Designing a minibinder against the KH-like domain of GTPase Der

The surface this binder covers lies on the KH-like domain of the GTPase Der from Mycobacterium bovis. It consists mainly of beta strands bearing both nonpolar and polar side chains, together with the start of a helix and charged loop residues near both ends of the chain. The binder has 64 residues and meets this surface with two helices.

Target sequence: TRIATGPLNTWLTEVTAATPPPVRGGKQPRILFATQATARPPTFVLFTTGFLEAGYRRFLERRLRETFGFDGSPIRVNVRVRE

Starting binder: SEEERALEQDLRDLEKGRRRMMRIFRKDARDSPGNPKPQKVARDFLEEIRKHREETERALRAVQ

A model of the two together, with the target as the first chain:
């Protein structure tokens, strides 16, 4: 399954607004851009302002799976930190 | 077709995102001369964009 870039980024904006990433080092990380790099396996690359805690990455994986129908499929979320 | 239009829209959204992020990375490079990290992040970003663009273009050719 492929998720288009526009809908993916809109969805991530909504999810992170509802459930913000944990503050780290006095700063709250933000997701600047996301893309689905591959479809098999579904791999999402997130470009962020800061490190995303492992628990938050697992939360995003669960929400991606639930929202877009990846139930039972492995999903990979790779984070590339700007700074 | 609707599929063609959706794929074409994805390419436009991807290019818009590429331009926005490259403005950020170029500013980072100007703000920290000699720091290799902004250039490395930009290269990683462009590689991921290239992968997505290629797959989308392949899909577009398949339905045309």
């Amino acid at each position: 399954t492929r998720i288009a870039t526009g809908p993916l980024n809109t969805w991530l904006t909504e999810v992170t607004a509802a459930t913000p990433p944990p503050v780290r080092g006095g700063k709250q990380p933000r997701i600047l851009f996301a893309t689905q790099a591959t479809a098999r396996p579904p791999t999402f690359v997130l470009f962020t302002t800061g490190f995303l805690e492992a628990g938050y990455r697992r939360f995003l994986e669960r929400r991606l799976r639930e929202t877009f129908g990846f139930d039972g499929s492995p999903i990979r979320v790779n984070v590339r930190v700007r700074e | 077709s609707e599929e063609e239009r959706a794929l074409e829209q994805d390419l436009r959204d991807l290019e818009k995102g590429r331009r926005r992020m490259m403005r950020i990375f170029r500013k980072d490079a100007r703000d920290s001369p000699g720091n290799p990290k902004p250039q490395k992040v930009a290269r990683d970003f462009l590689e991921e964009i290239r992968k997505h663009r290629e797959e989308t273009e392949r899909a577009l050719r398949a339905v045309q």

At the start, the binder's first helix runs from target Ala4 and Thr5 past Leu32 and Phe33 to Arg82. Its second helix covers target Phe33, Val45 and Phe47 and forms salt bridges with target Arg2 and Arg80. All structures and outcomes here are computed, so even the plausible ones are predictions and not measurements. Each trial makes one mutation in the working design, the highest-ranking binder so far, and is compared with it.

1. The first mutation puts phenylalanine in place of Val41, a second-helix residue that only grazes target Phe47, Val81 and Arg82. The result ranks far higher and becomes the working design. The ring lies against target Leu32, Phe47, Arg80, Val81 and Arg82, probably filling space that valine leaves empty. Even arginine can help house a ring, since its stem is nonpolar. Elsewhere, binder Leu14, Ile24 and Asp44 gain packing against target Thr5, Leu32 and Arg80, respectively, while binder Glu48 loses its salt bridge to Arg80 and binder His52 its hydrogen bond to the target Gln36 backbone.

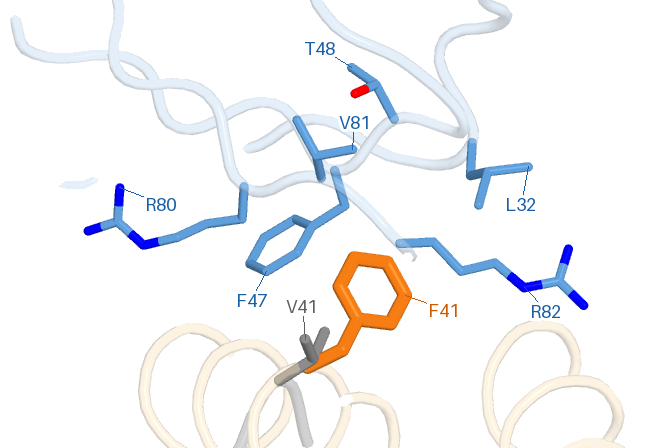
Phenylalanine (orange) in place of binder Val41 (gray), with target Leu32, Phe47, Thr48, Arg80, Val81 and Arg82 in blue. Throughout, dashed lines are the polar contacts of just the one model drawn; the text counts only contacts that most of the models share.

2. Methionine goes in place of binder Phe41, whose ring spans target Leu32, Phe47 and Arg80 through Arg82. This design ranks far lower. Methionine keeps Phe47, Arg80 and Val81 but misses Leu32 and Arg82, and binder Ile24 also loses Leu32. A slim, flexible chain seems a poor substitute for a broad ring, and new polar contacts with target Arg2 do not make up the difference.

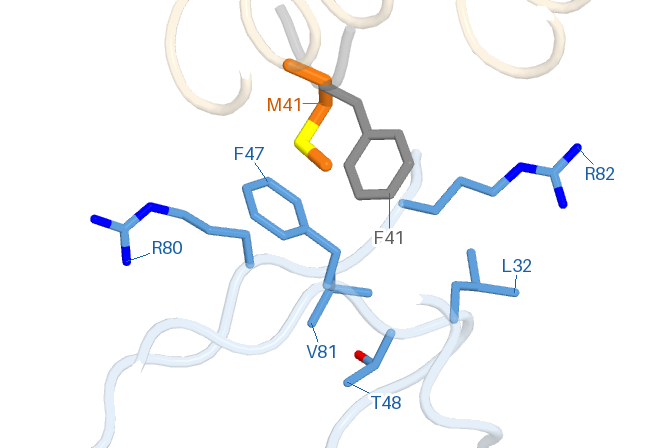
Methionine in place of binder Phe41, among target Leu32, Phe47, Arg80, Val81 and Arg82.

3. Binder Asp44, on the second helix, rests against target Arg80 and forms a salt bridge with it. With valine in place of Asp44, the design ranks far lower. Valine still touches the arginine but cannot pair with its charge, which is the likely cost. Nearby packing also suffers: binder Ile24 and Phe41 both lose target Leu32, and Ile24 loses target Arg82.

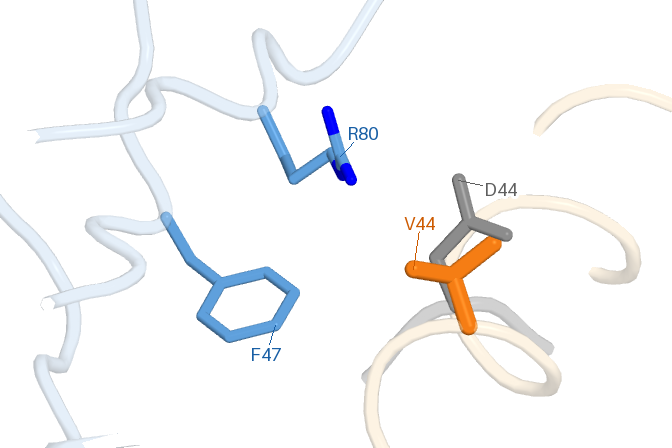
Valine in place of binder Asp44, beside target Phe47 and Arg80.

4. On the first helix, this trial tests threonine in place of Asp13, which lies against target Gly6. The ranking is essentially unchanged, and the working design keeps aspartate. Threonine touches target Thr5 instead, apparently an even trade of one small contact for another.

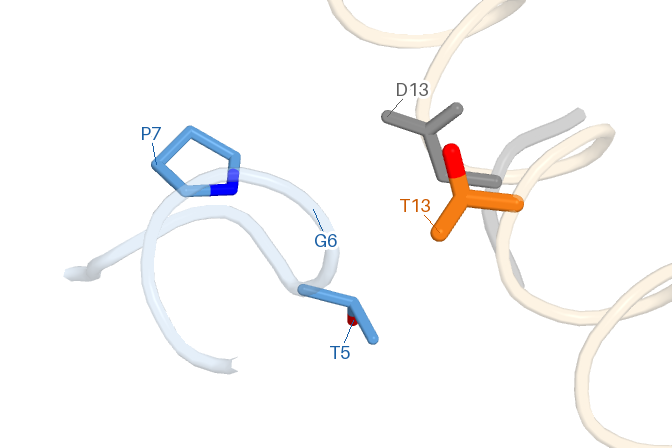
Threonine in place of binder Asp13, with target Thr5, Gly6 and Pro7.

5. Glutamate is tried in place of binder Asp44, the packing and salt-bridge partner of target Arg80. The two designs rank about level, so aspartate stays. Glutamate gives up the packing but preserves the salt bridge. Valine does the reverse, so the comparison suggests that negative charge matters more here than the exact length of the side chain.

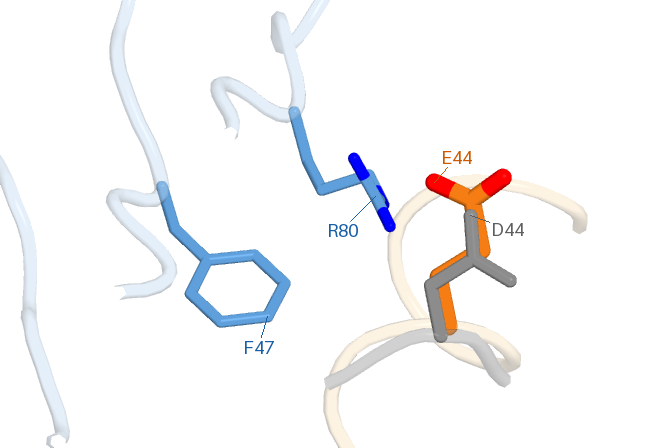
Glutamate in place of binder Asp44, beside target Phe47 and Arg80.

6. The next mutation is tyrosine in place of binder Phe41, adding a hydroxyl to the ring that contacts target Leu32, Phe47 and Arg80 through Arg82. It ranks lower. Tyrosine holds most of that packing and hydrogen-bonds to the backbones of target Thr48 and Arg80, but both it and binder Ile24 lose Leu32. The salt bridge from binder Glu55 to target Arg2 also goes. Satisfying the hydroxyl may shift the ring, and a hydrogen bond at an interface must first repay the cost of leaving water.

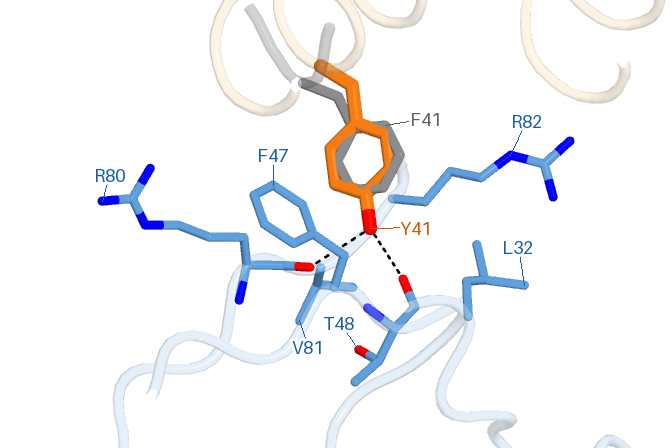
Tyrosine in place of binder Phe41, with target Leu32, Phe47, Thr48, Arg80, Val81 and Arg82.

7. Leucine in place of binder Phe41 offers a branched side chain to the same site between target Leu32, Phe47 and Arg80 through Arg82. The design ranks lower, and Phe41 remains. Leucine packs only against Arg82, so it probably lacks the reach to fill the site. The contacts do not explain why it costs less than methionine, which touches more of the target.

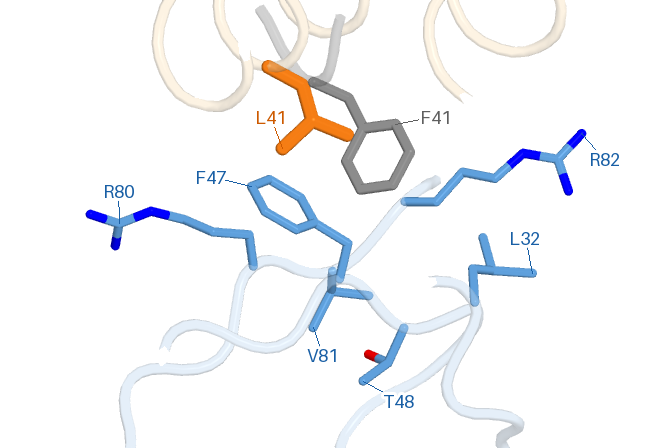
Leucine in place of binder Phe41, among target Leu32, Phe47, Arg80, Val81 and Arg82.

8. One turn along the second helix, binder Phe45 meets the rings of target Phe33 and Phe47. Valine in place of Phe45 ranks far lower. It still touches both rings, but presumably offers them much less surface than another aromatic ring does. On the other helix, binder Asp10 also loses its hold on target Ala4 and Thr5, which may add to the drop.

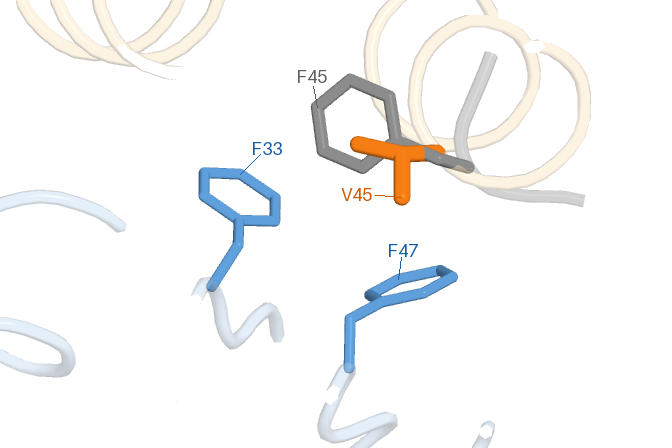
Valine in place of binder Phe45, with target Phe33 and Phe47.

9. This trial sets methionine in place of binder Phe45, again facing target Phe33 and Phe47. The result ranks far below the working design. Methionine reaches Phe47 but not Phe33, suggesting that a long nonpolar chain cannot reproduce the fit of a flat ring in this aromatic cluster.

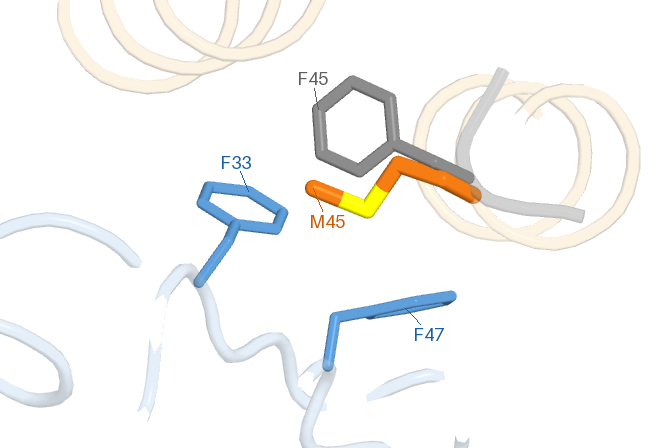
Methionine in place of binder Phe45, with target Phe33 and Phe47.

10. Histidine goes in place of Glu48, a second-helix residue lying against target Val45 and Phe47. The design ranks higher, and His48 is carried forward. Histidine keeps both contacts and adds a hydrogen bond to target Thr35, while binder His52 loses its own bond to that threonine and binder Asp44 its packing against target Arg80. A largely neutral ring that can hydrogen-bond probably suits this partly nonpolar spot better than a carboxylate with no salt bridge.

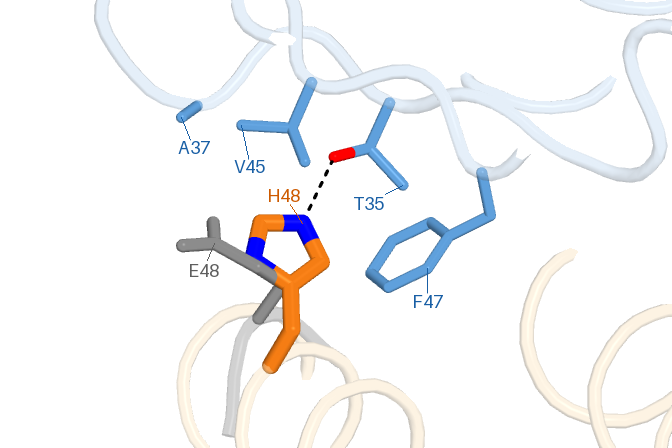
Histidine in place of binder Glu48, near target Thr35, Ala37, Val45 and Phe47.

11. On the first helix, binder Asp10 touches target Ala4 and hydrogen-bonds to the backbone and side chain of target Thr5. Glutamate in place of Asp10 ranks higher and joins the working design. It keeps those hydrogen bonds and now packs against Thr5 instead of Ala4. Carboxylates suit the exposed backbone amides at the start of a helix, and the extra methylene may let this one reach them more comfortably.

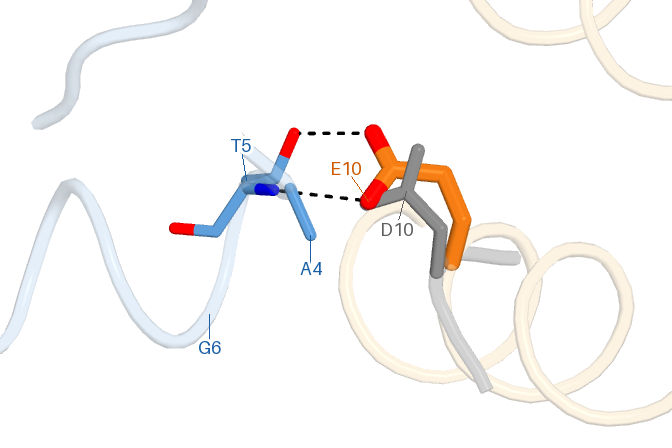
Glutamate in place of binder Asp10, with target Ala4, Thr5 and Gly6.

12. Asparagine is tested in place of His52, a second-helix residue that now only brushes target Arg2, Thr5, Thr35 and Gln36. The mutant ranks lower, so histidine stays. Asparagine makes similarly faint contact with Arg2, Thr35 and Gln36 and no longer reaches Thr5. So small a difference in contacts does not clearly explain the result.

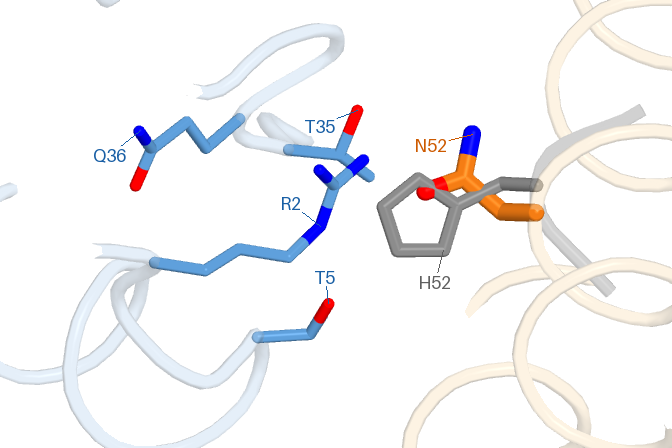
Asparagine in place of binder His52, near target Arg2, Thr5, Thr35 and Gln36.

13. Binder Gly17, in the first helix, scarcely meets target Phe33. With isoleucine in place of Gly17, the design ranks lower. The new side chain does pack against Phe33, but binder Ile49 loses that same ring and binder Asp13 loses target Gly6. Isoleucine, branched close to the backbone, may simply displace packing that is already there.

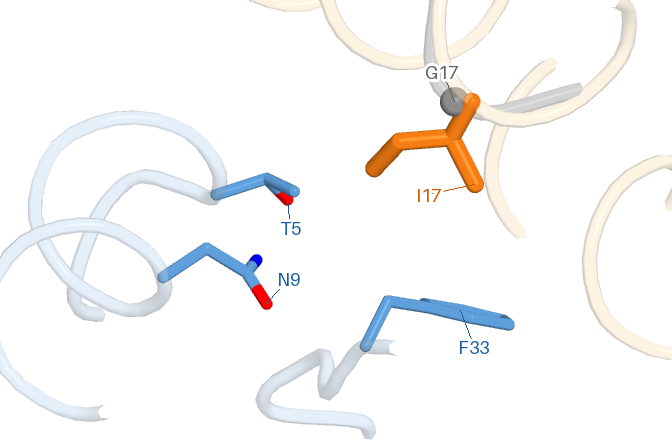
Isoleucine in place of binder Gly17, with target Thr5, Asn9 and Phe33.

14. Next comes phenylalanine in place of binder Gly17, at the same gap beside target Phe33. It ranks about the same as the working design, which keeps glycine. The ring contacts target Thr5, Asn9 and Phe33, and binder His52 settles against target Thr35. However, binder Asp13 loses target Gly6, binder Met21 loses Phe33, and binder Arg20 loses its hydrogen bond to target Leu32. Reaching further than isoleucine, the ring seems to gain about as much as it disturbs.

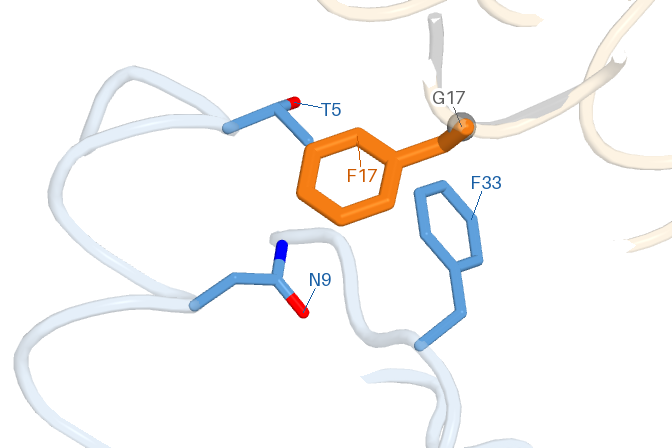
Phenylalanine in place of binder Gly17, with target Thr5, Asn9 and Phe33.

15. The mutation here is isoleucine in place of binder Phe45, the partner of target Phe33 and Phe47. It ranks far lower. Isoleucine retains only Phe47, and new packing of binder His48 against target Thr35 does not compensate. As with valine and methionine, the likely problem is the missing aromatic face.

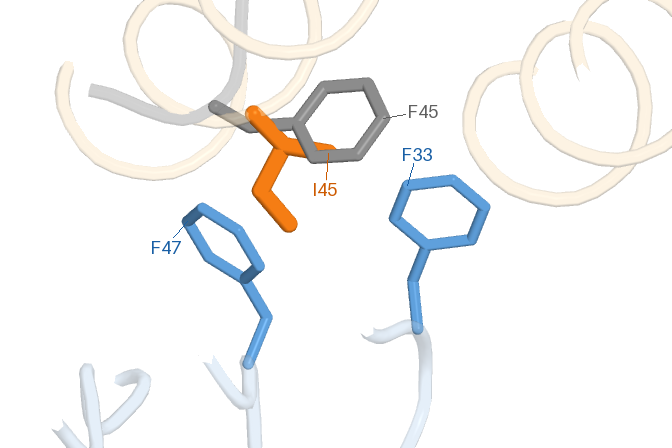
Isoleucine in place of binder Phe45, with target Phe33 and Phe47.

16. Tyrosine in place of binder Phe45 adds a hydroxyl to the ring that meets target Phe33 and Phe47. This design ranks lower, though by less than those without a ring, and Phe45 is kept. Both contacts survive, which fits the milder loss but does not explain the loss itself. The hydroxyl may be costly to bury in nonpolar surroundings.

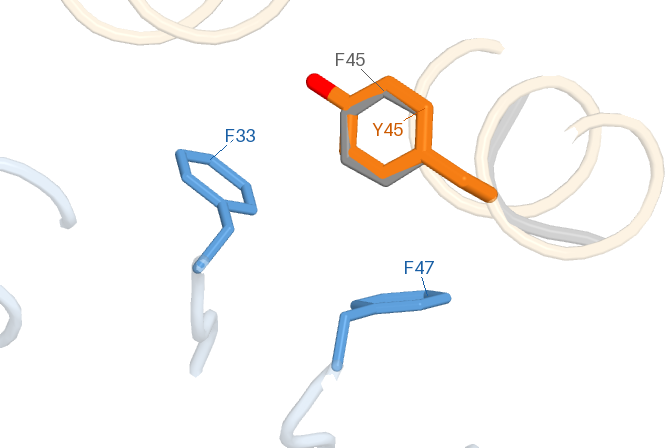
Tyrosine in place of binder Phe45, with target Phe33 and Phe47.

17. Serine goes in place of binder Glu10, which packs against target Thr5 and hydrogen-bonds to its backbone and side chain. The design ranks far lower, and glutamate stays. Serine merely skims target Ala4 and appears too short to bond with Thr5. A new hydrogen bond from binder Asp13 to the target Gly6 backbone and packing of binder His52 against target Thr35 do not offset the loss.

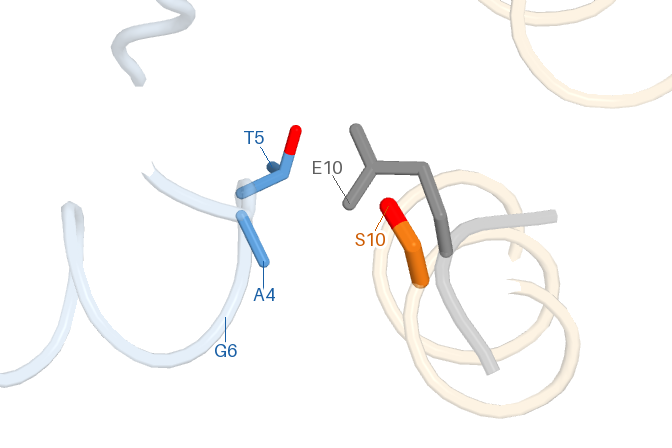
Serine in place of binder Glu10, with target Ala4, Thr5 and Gly6.

18. Binder Arg20, on the first helix, hydrogen-bonds to the backbone of target Leu32. Lysine in place of Arg20 leaves the ranking about where it is, and arginine is retained. Lysine makes the same bond, so either long, positively charged donor seems to serve.

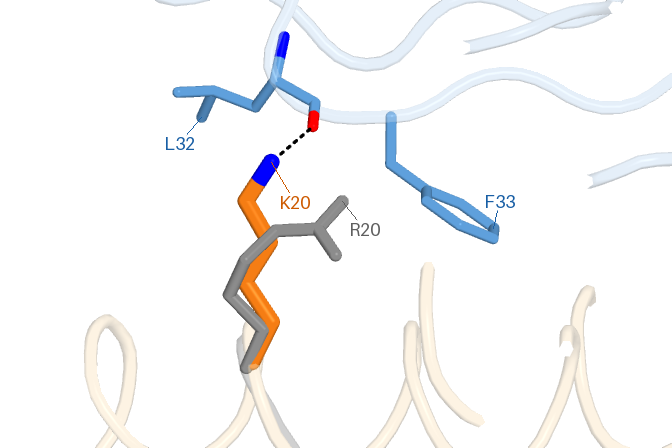
Lysine in place of binder Arg20, beside target Leu32 and Phe33.

The best design overall is the one from trial 11, with phenylalanine in place of Val41, histidine in place of Glu48 and glutamate in place of Asp10. It ranks far higher than the starting binder, and its interface is predicted with confidence.

Final binder: SEEERALEQELRDLEKGRRRMMRIFRKDARDSPGNPKPQKFARDFLEHIRKHREETERALRAVQ

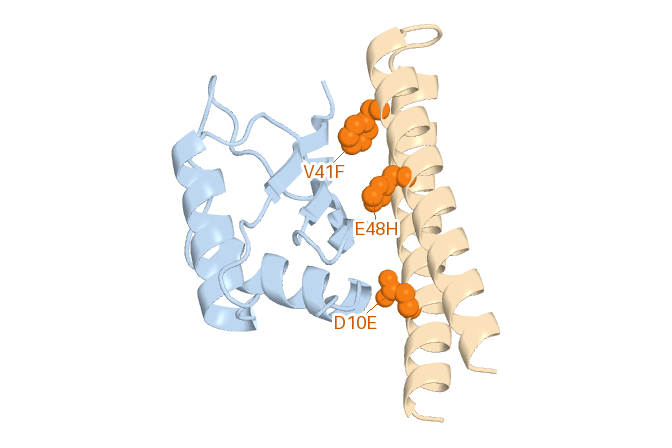
The final complex, with the target in pale blue, the binder in pale orange and the side chains that differ from the start as orange spheres.

For this target, the predictions favor an aromatic core on the binder's second helix. Phenylalanine at position 41 fills the site between target Leu32, Phe47 and Arg80 through Arg82, and phenylalanine at 45 meets target Phe33 and Phe47. Around that core, they favor glutamate at binder position 10 to reach target Thr5, either acidic residue at 44 to pair with target Arg80, and histidine at 48 to combine packing with a hydrogen bond to target Thr35. Histidine is also preferred to asparagine at 52, for unclear reasons.

Threonine at binder position 13, phenylalanine at 17 and lysine at 20 are tolerated without predicted gain. The predictions argue against aliphatic side chains or tyrosine at 41 and 45, a nonpolar replacement for the acid at 44, a short side chain such as serine at 10, and isoleucine at 17, where a new contact comes at the expense of existing ones.